The target was a DUF982 domain-containing protein from Neorhizobium.

Target sequence: MFDPKRWRRPVVYEDENGLRRKVSSTEQASDILTSSWPVNSGEEFLRAHAIFLEVMSGSRPVAEARAAFLRAAEEADLDISGN

Starting binder sequence: EEEEEEEDEEDLALKIFEELYELIIDAEATGDTERASFYYHQYQRYFSANSKLGQLFRKYFKKKFKL

Structure prediction before any mutation:
Amino acid sequence: MFDPKRWRRPVVYEDENGLRRKVSSTEQASDILTSSWPVNSGEEFLRAHAIFLEVMSGSRPVAEARAAFLRAAEEADLDISGN
Amino acid sequence: EEEEEEEDEEDLALKIFEELYELIIDAEATGDTERASFYYHQYQRYFSANSKLGQLFRKYFKKKFKL
């Protein structure tokens, strides 16, 4: 019954260490923001966490999770060009 | 501007805390053990995080459970 809320088009970005990362689902995005994100505050960072929960619960479209991740990444000054 | 961001962040953190708490309760009540596990895992990660979100989670947890 668990649905990770996969994204049709994954996000590929360069993390704070220059390592290329690929994010394919809302579950994965939530995990990344929680455990390996370069910042620990910020409006888009926190908003993304809230949106991920709502998407995982089925109360928001999955596309909003992908968009929220990109906004959080942009806020964190990560390279998301090409998305 | 900086002060507004902190107030917005605290409001967002409370929203995350309350939503996650209710999602765990709902998942357990419906017997959806996989979804309950996901939410509980996320709760533990937020709760233990060395971050503003983690600090607020621990604060709200203490307040909600009278610790």

All structures and outcomes described here were computed from models of the binding interface, not measured.

According to the prediction, the K15N/R35P/F38Y variant bound far worse than the starting design. The binder's K15, on helix 1, had formed a salt bridge with target E54. On helix 2, R35 had grazed target F2 and S57, while F38 lay against F2, E27 and M56. The variant could not be placed reliably. Proline may have disrupted the helix, though any of the mutations could have contributed.

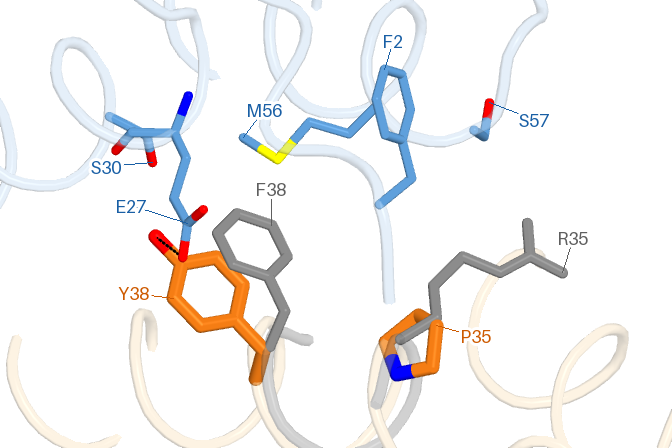
F38Y and R35P near target F2, E27 and M56, with old side chains in gray, new ones in orange and target residues in blue. In every panel, a dashed line is a polar contact in that particular model; a bond that most other predictions lack is treated as absent in the text.

Introduced into the starting binder, D8K/R35W gave a greatly improved predicted affinity. D8, on helix 1, had sat near the like-charged target E43, and lysine removed that pairing while making little contact itself. W35 rested on target F2, D3 and M56 and hydrogen-bonded to the M1 backbone. Charge relief and added aromatic packing could both have helped, and this design became the incumbent.

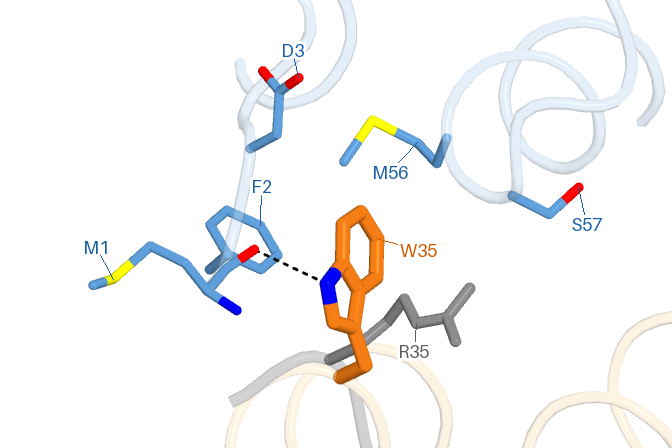
R35W beside target M1, F2, D3 and M56.

The complex with the E19Y variant was predicted to be much less tight than the incumbent's. E19, on helix 1, had lain against target E54 despite their shared charge. Removing that repulsion might have seemed helpful, but no dependable binding mode emerged, and the contacts did not explain why.

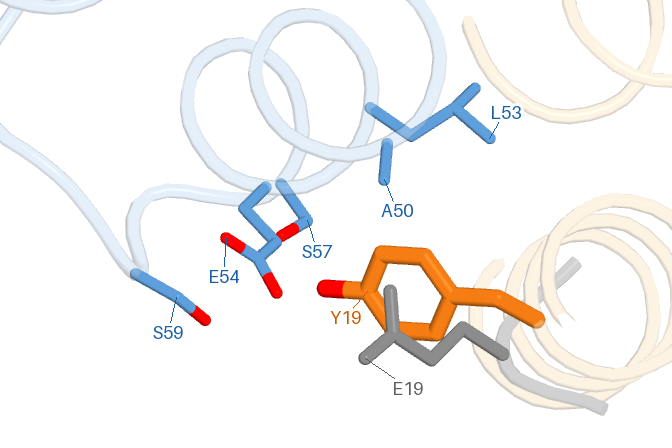
E19Y near target A50, L53 and E54.

In the prediction, the E34Y variant bound far more weakly than the incumbent. E34, on helix 2, had packed against target F2 and hydrogen-bonded to its backbone, whereas tyrosine only brushed target E27. The binder's neighbouring W35 also lost its hold on M1, F2 and D3, suggesting that the adjacent rings could not both settle against the target's N-terminus.

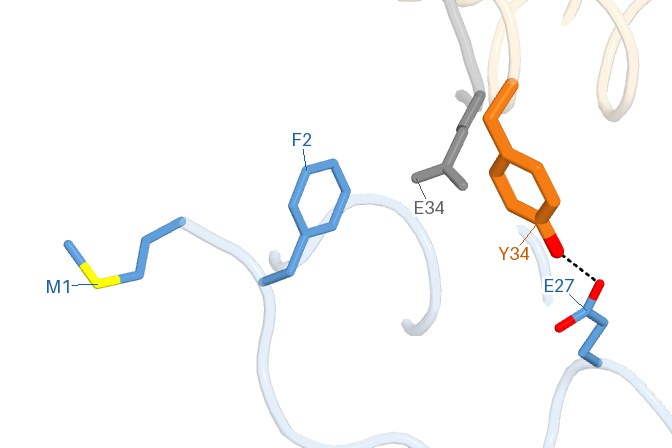
E34Y with target M1, F2 and E27.

Introducing K8L/E19R lowered the predicted affinity. L8 packed against target E43, which lysine had hardly reached, and R19 exchanged the glutamate's contact with target E54 for a hydrogen bond to S59. Elsewhere, hydrogen bonds from the binder's W35 to target M1 and from Q42 to target T34 disappeared, perhaps outweighing the gains.

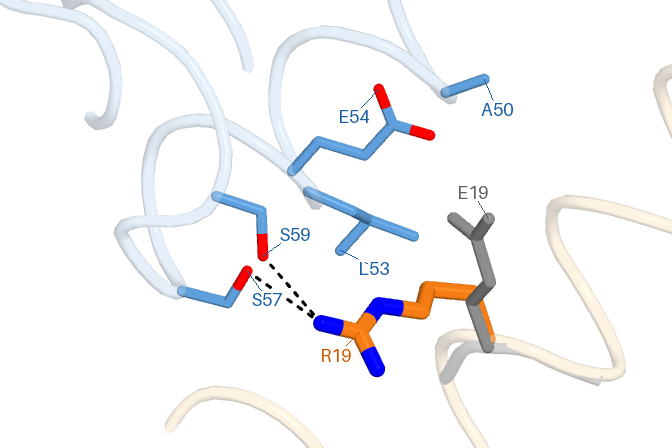
E19R near target E54, S57 and S59.

The modelled complex with I16V/E19K/R45K was less tight than the incumbent's. Shortening I16, on helix 1, kept its contacts with target H49 and A50 but lost L46. K19 lay against target L53 and E54, while the binder's K15 lost its salt bridge to E54, possibly through competition between the lysines. On helix 2, K45 retained the arginine's salt bridge to target D31 but no longer reached T34.

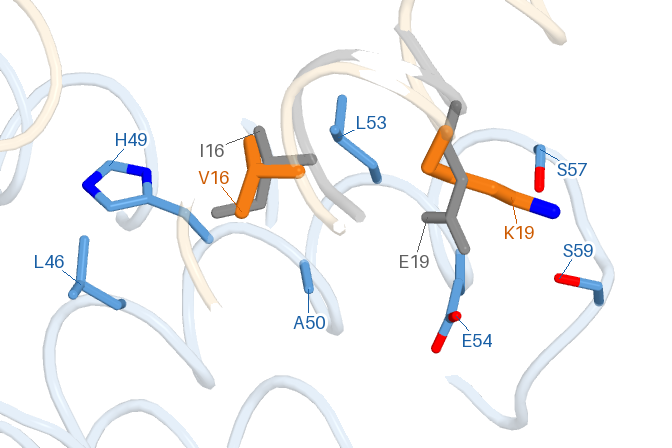
I16V and E19K along target L46, H49, A50, L53 and E54.

The E9L/K15A variant was predicted to bind far worse than the incumbent. E9, on helix 1, had hydrogen-bonded to the backbone of target G42 and E43. Leucine packed against those residues and L46 but had no polar group to offer. A15 gave up the salt bridge to target E54 and made no persistent contact. Either lost polar interaction could have been costly.

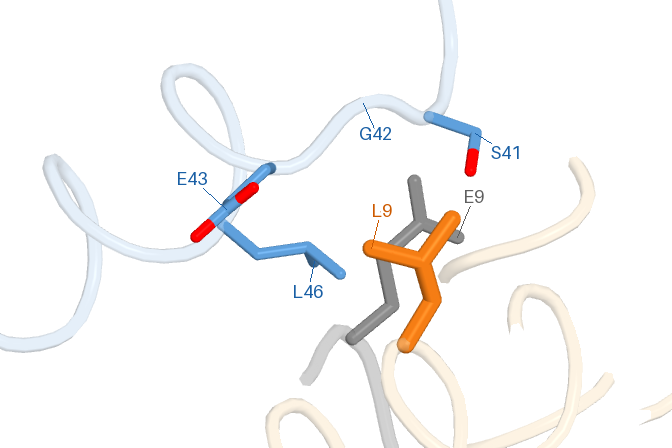
E9L beside target G42, E43 and L46.

Placed in the binder, R45E sharply reduced the computed affinity. Glutamate still rested on target T34 but could not pair with the acidic D31 as arginine had, and the binder's W35 lost its hydrogen bond to target M1. In this background the losses may have compounded each other.

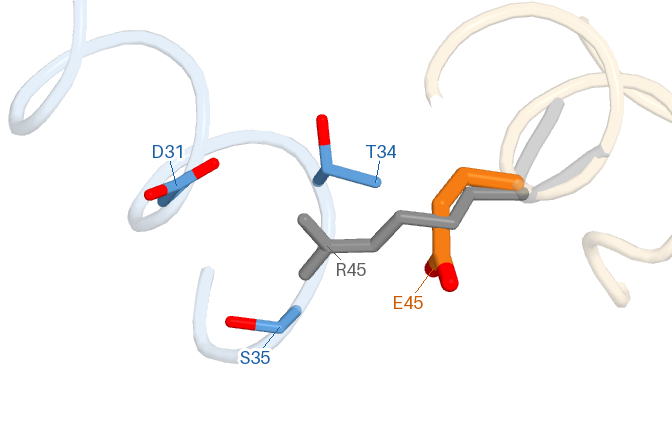
R45E near target D31, T34 and S35.

The complex with I16N/R45S/L53E was predicted to be far weaker than the incumbent's, and its geometry was uncertain. I16 had covered target L46, H49 and A50, and the binder's L53, on helix 3, had also met L46. Polar replacements probably suited this hydrophobic patch poorly, although serine at 45 also removed the means to pair with target D31.

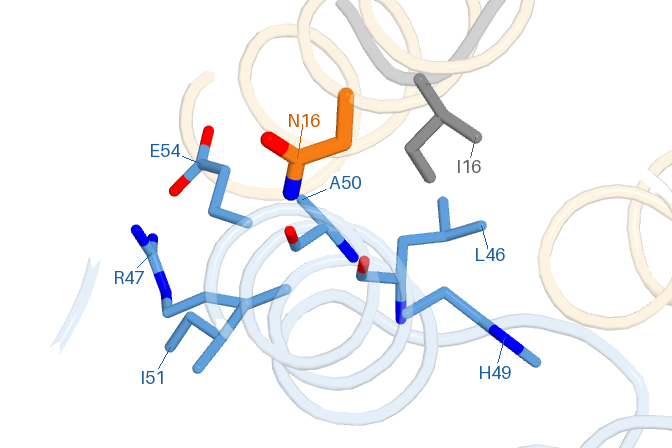
I16N near target L46, H49 and A50, with the variant laid onto the earlier design's pose.

According to the model, L20Y/L23I/K52N bound much worse than the incumbent. Both helix 1 leucines had contacted target L53, with L23 also reaching S57, and K52 on helix 3 had rested on target S41. No convincing arrangement was found. A bulky ring at 20 may have disturbed the fit, but it was not tested alone.

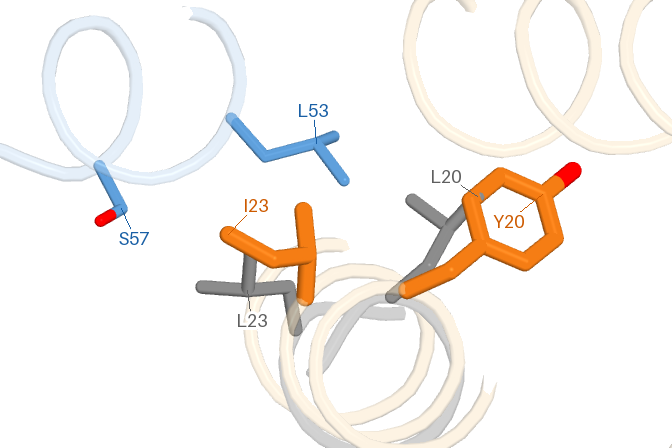
L23I and L20Y facing target L53 and S57.

Together, L20W/W35H severely compromised the predicted affinity. The pair enlarged the side chain facing target L53 and shrank the ring that had spanned target M1, F2, D3 and M56. With no trustworthy model of the complex, crowding at one site could not be distinguished from lost packing at the other.

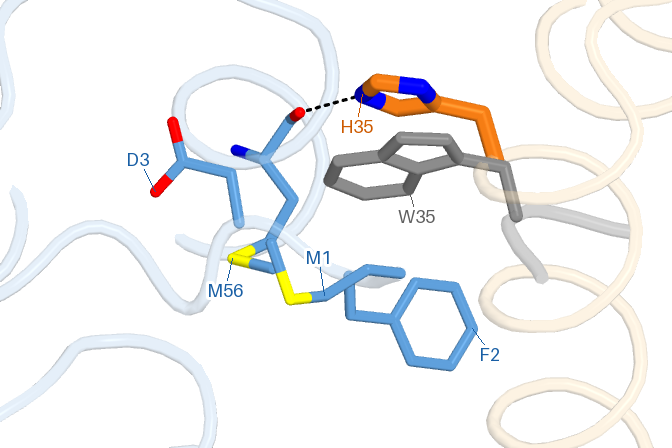
W35H beside target M1, F2, D3 and M56.

The L20N/E34L/Y46V complex was computed to be much less tight than the incumbent's, again without a well-defined pose. Asparagine put a polar group opposite target L53, and leucine could not reproduce E34's hydrogen bond to the target F2 backbone. Valine removed the helix 2 tyrosine that had both packed against and hydrogen-bonded to target H49. Each was a plausible liability.

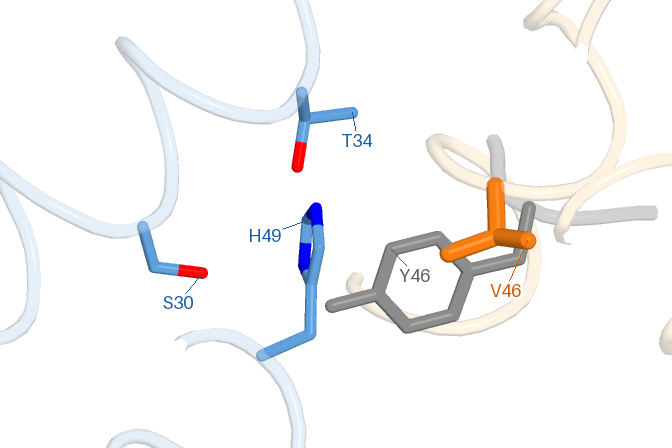
Y46V near target S30, T34 and H49.

By prediction, the L23Y/E34Y/W35R variant bound better than the incumbent. Y23 kept the leucine's contacts with target L53 and S57 and added E54. Y34 now lay across target F2, D3, P4 and E27 and hydrogen-bonded to E27, while the restored R35 only skimmed M56 and S57. The binder's F38 traded target F2 for S30, and Y39 gained contact with M56 and a hydrogen bond to the target L53 backbone.

Since E34Y had fared badly beside W35, removing the tryptophan may have let tyrosine take over the N-terminal patch, although L23Y could also have supplied the gain. This design, which retained K8, became the incumbent.

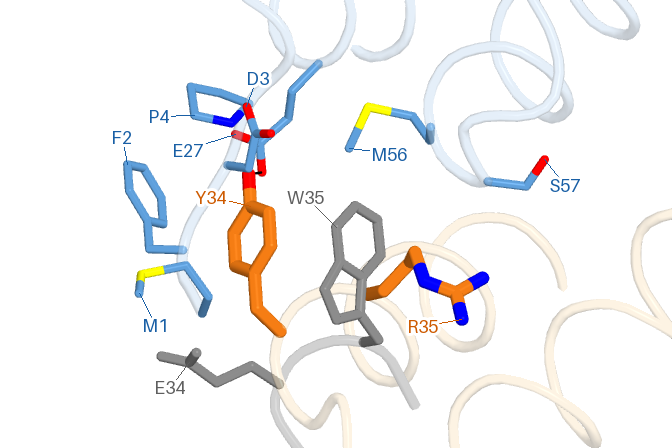
E34Y and W35R with target F2, D3, P4, E27, M56 and S57.

Introduced into this new background, E19Y greatly lowered the predicted affinity. Tyrosine replaced the like-charge pairing with a hydrogen bond to target E54 and also packed on A50. However, the binder's K15 lost both its A50 contact and its E54 salt bridge, and Y34 slipped off target D3. The ring seemed to gain its contacts at the lysine's expense.

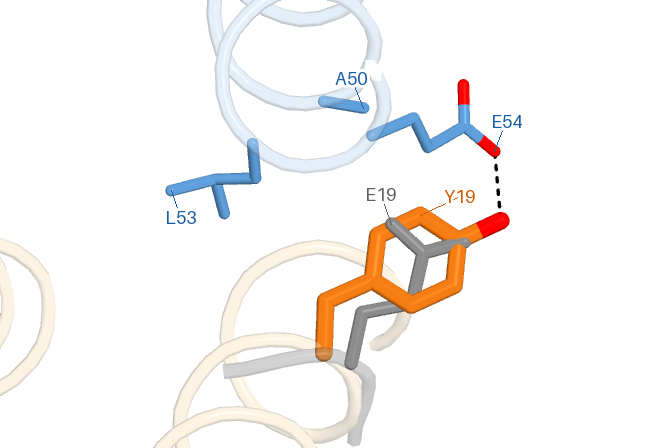
E19Y against target A50, L53 and E54.

The predicted complex with K8R/E19L/Y23D was far weaker than the incumbent's. R8 formed a salt bridge with target E43, and L19 packed on target A50, L53 and E54. The short, acidic D23, though, scarcely reached L53 and S57, and the binder's Y34 lost target D3 and E27. Those losses presumably outweighed the new interactions.

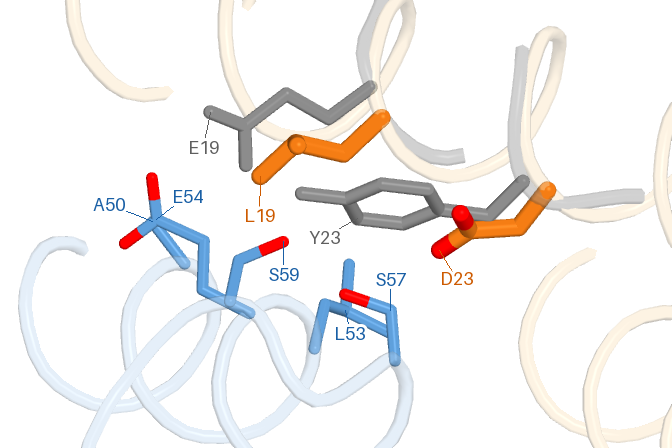
E19L and Y23D near target A50, L53, E54 and S57.

The model had the Q42L variant binding far worse than the incumbent. Q42, on helix 2, had hydrogen-bonded to target T34, whereas leucine could only pack against T34 and L53. The binder's R45 picked up hydrogen bonds to target T34 and the D31 backbone, but K15 lost target A50 and the binder's L53 lost target L46. This lone mutation suggested that the glutamine's polar group helped to seat the binder.

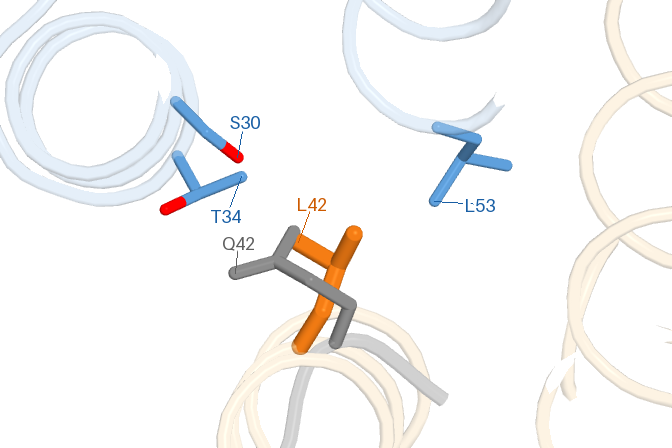
Q42L with target S30, T34 and L53.

Introduced into the Y23/Y34 incumbent, R45E improved the predicted affinity. As before, glutamate kept the packing on target T34 and surrendered the salt bridge to D31. This time there was no W35 hydrogen bond to lose, but the contacts did not explain an actual gain. Evidently the salt bridge was dispensable in this background, and the design became the incumbent.

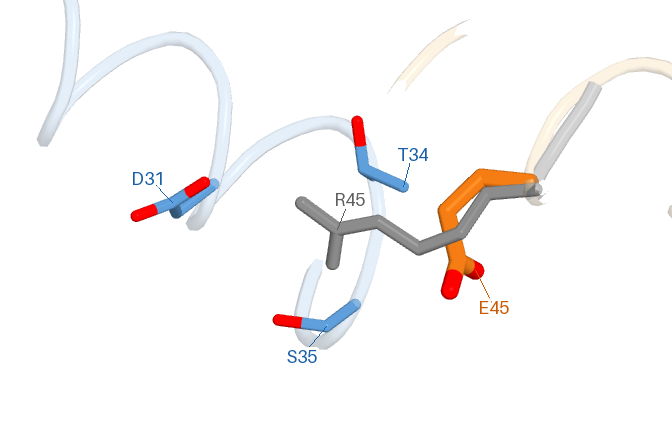
R45E beside target D31, T34 and S35.

The complex with Y23N/Y46F/L53V was expected to be much less tight than the incumbent's. N23 made only glancing contact with target L53 and S57. F46 still packed on target H49 but lacked the hydroxyl to hydrogen-bond to it, while V53 preserved contact with target L46. The binder's Y39 also lost its interactions with target L53 and M56, so the ring at 23 may have been supporting that region.

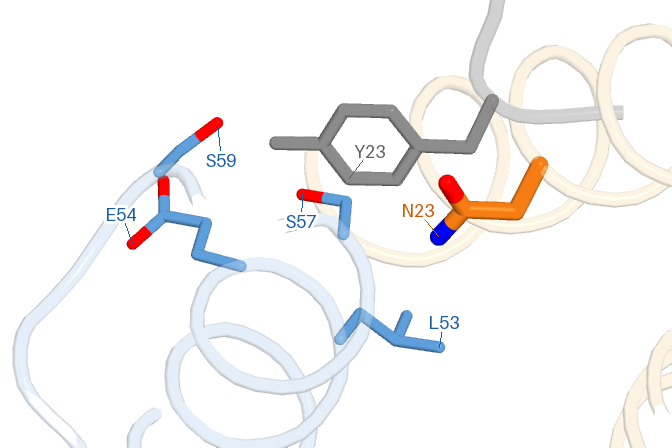
Y23N near target L53, E54 and S57.

In the prediction, L20M/Y34H/N50Q bound far worse than the incumbent and could not be positioned with confidence. Methionine replaced the leucine against target L53, and histidine shortened the side chain that had spanned target F2, D3 and E27. N50, in a binder loop, had only grazed target N40, so the other mutations seemed likelier causes.

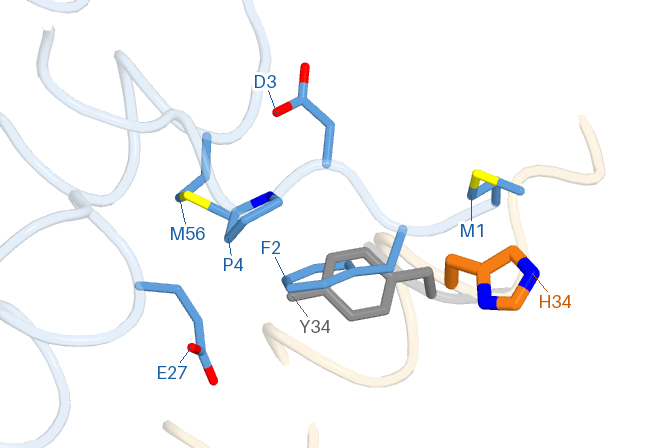
Y34H with target F2, D3, P4 and E27.

The best design overall was D8K/L23Y/E34Y/R45E relative to the start. It had a confidently modelled interface and was predicted to bind far better than the starting binder.

Final sequence: EEEEEEEKEEDLALKIFEELYEYIIDAEATGDTYRASFYYHQYQEYFSANSKLGQLFRKYFKKKFKL

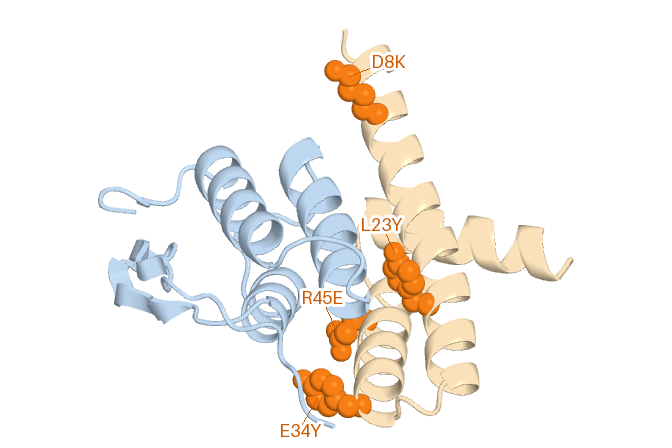
The whole final complex, with the target in pale blue, the binder in pale orange and side chains that differ from the start as orange spheres.

Overall, the predictions favored aliphatic side chains at binder positions 12, 16, 20 and 53 against the target surface formed by L46, A50 and L53. Every design that changed L20 lost a reliable pose, though other mutations always came with it. Tyrosine at 23 was preferred to short polar residues. The target's N-terminal patch appeared to suit a large aromatic at either 34 or 35, but not at both, with F38 and Y39 covering the nearby M56.

Around that packing, the models favored polar partners: binder E9 for the target G42 backbone, K15 for E54, Q42 for S30 and T34, and Y46 for H49. Lysine at 8 avoided an acid beside target E43, although its contribution was never isolated. The changes to avoid were those that stripped away these polar groups, put polar residues into the hydrophobic patch or replaced E19, which fared worse in every design that altered it despite its proximity to target E54. Position 45 depended on context, favoring arginine in the W35 design and glutamate in the Y23/Y34 design.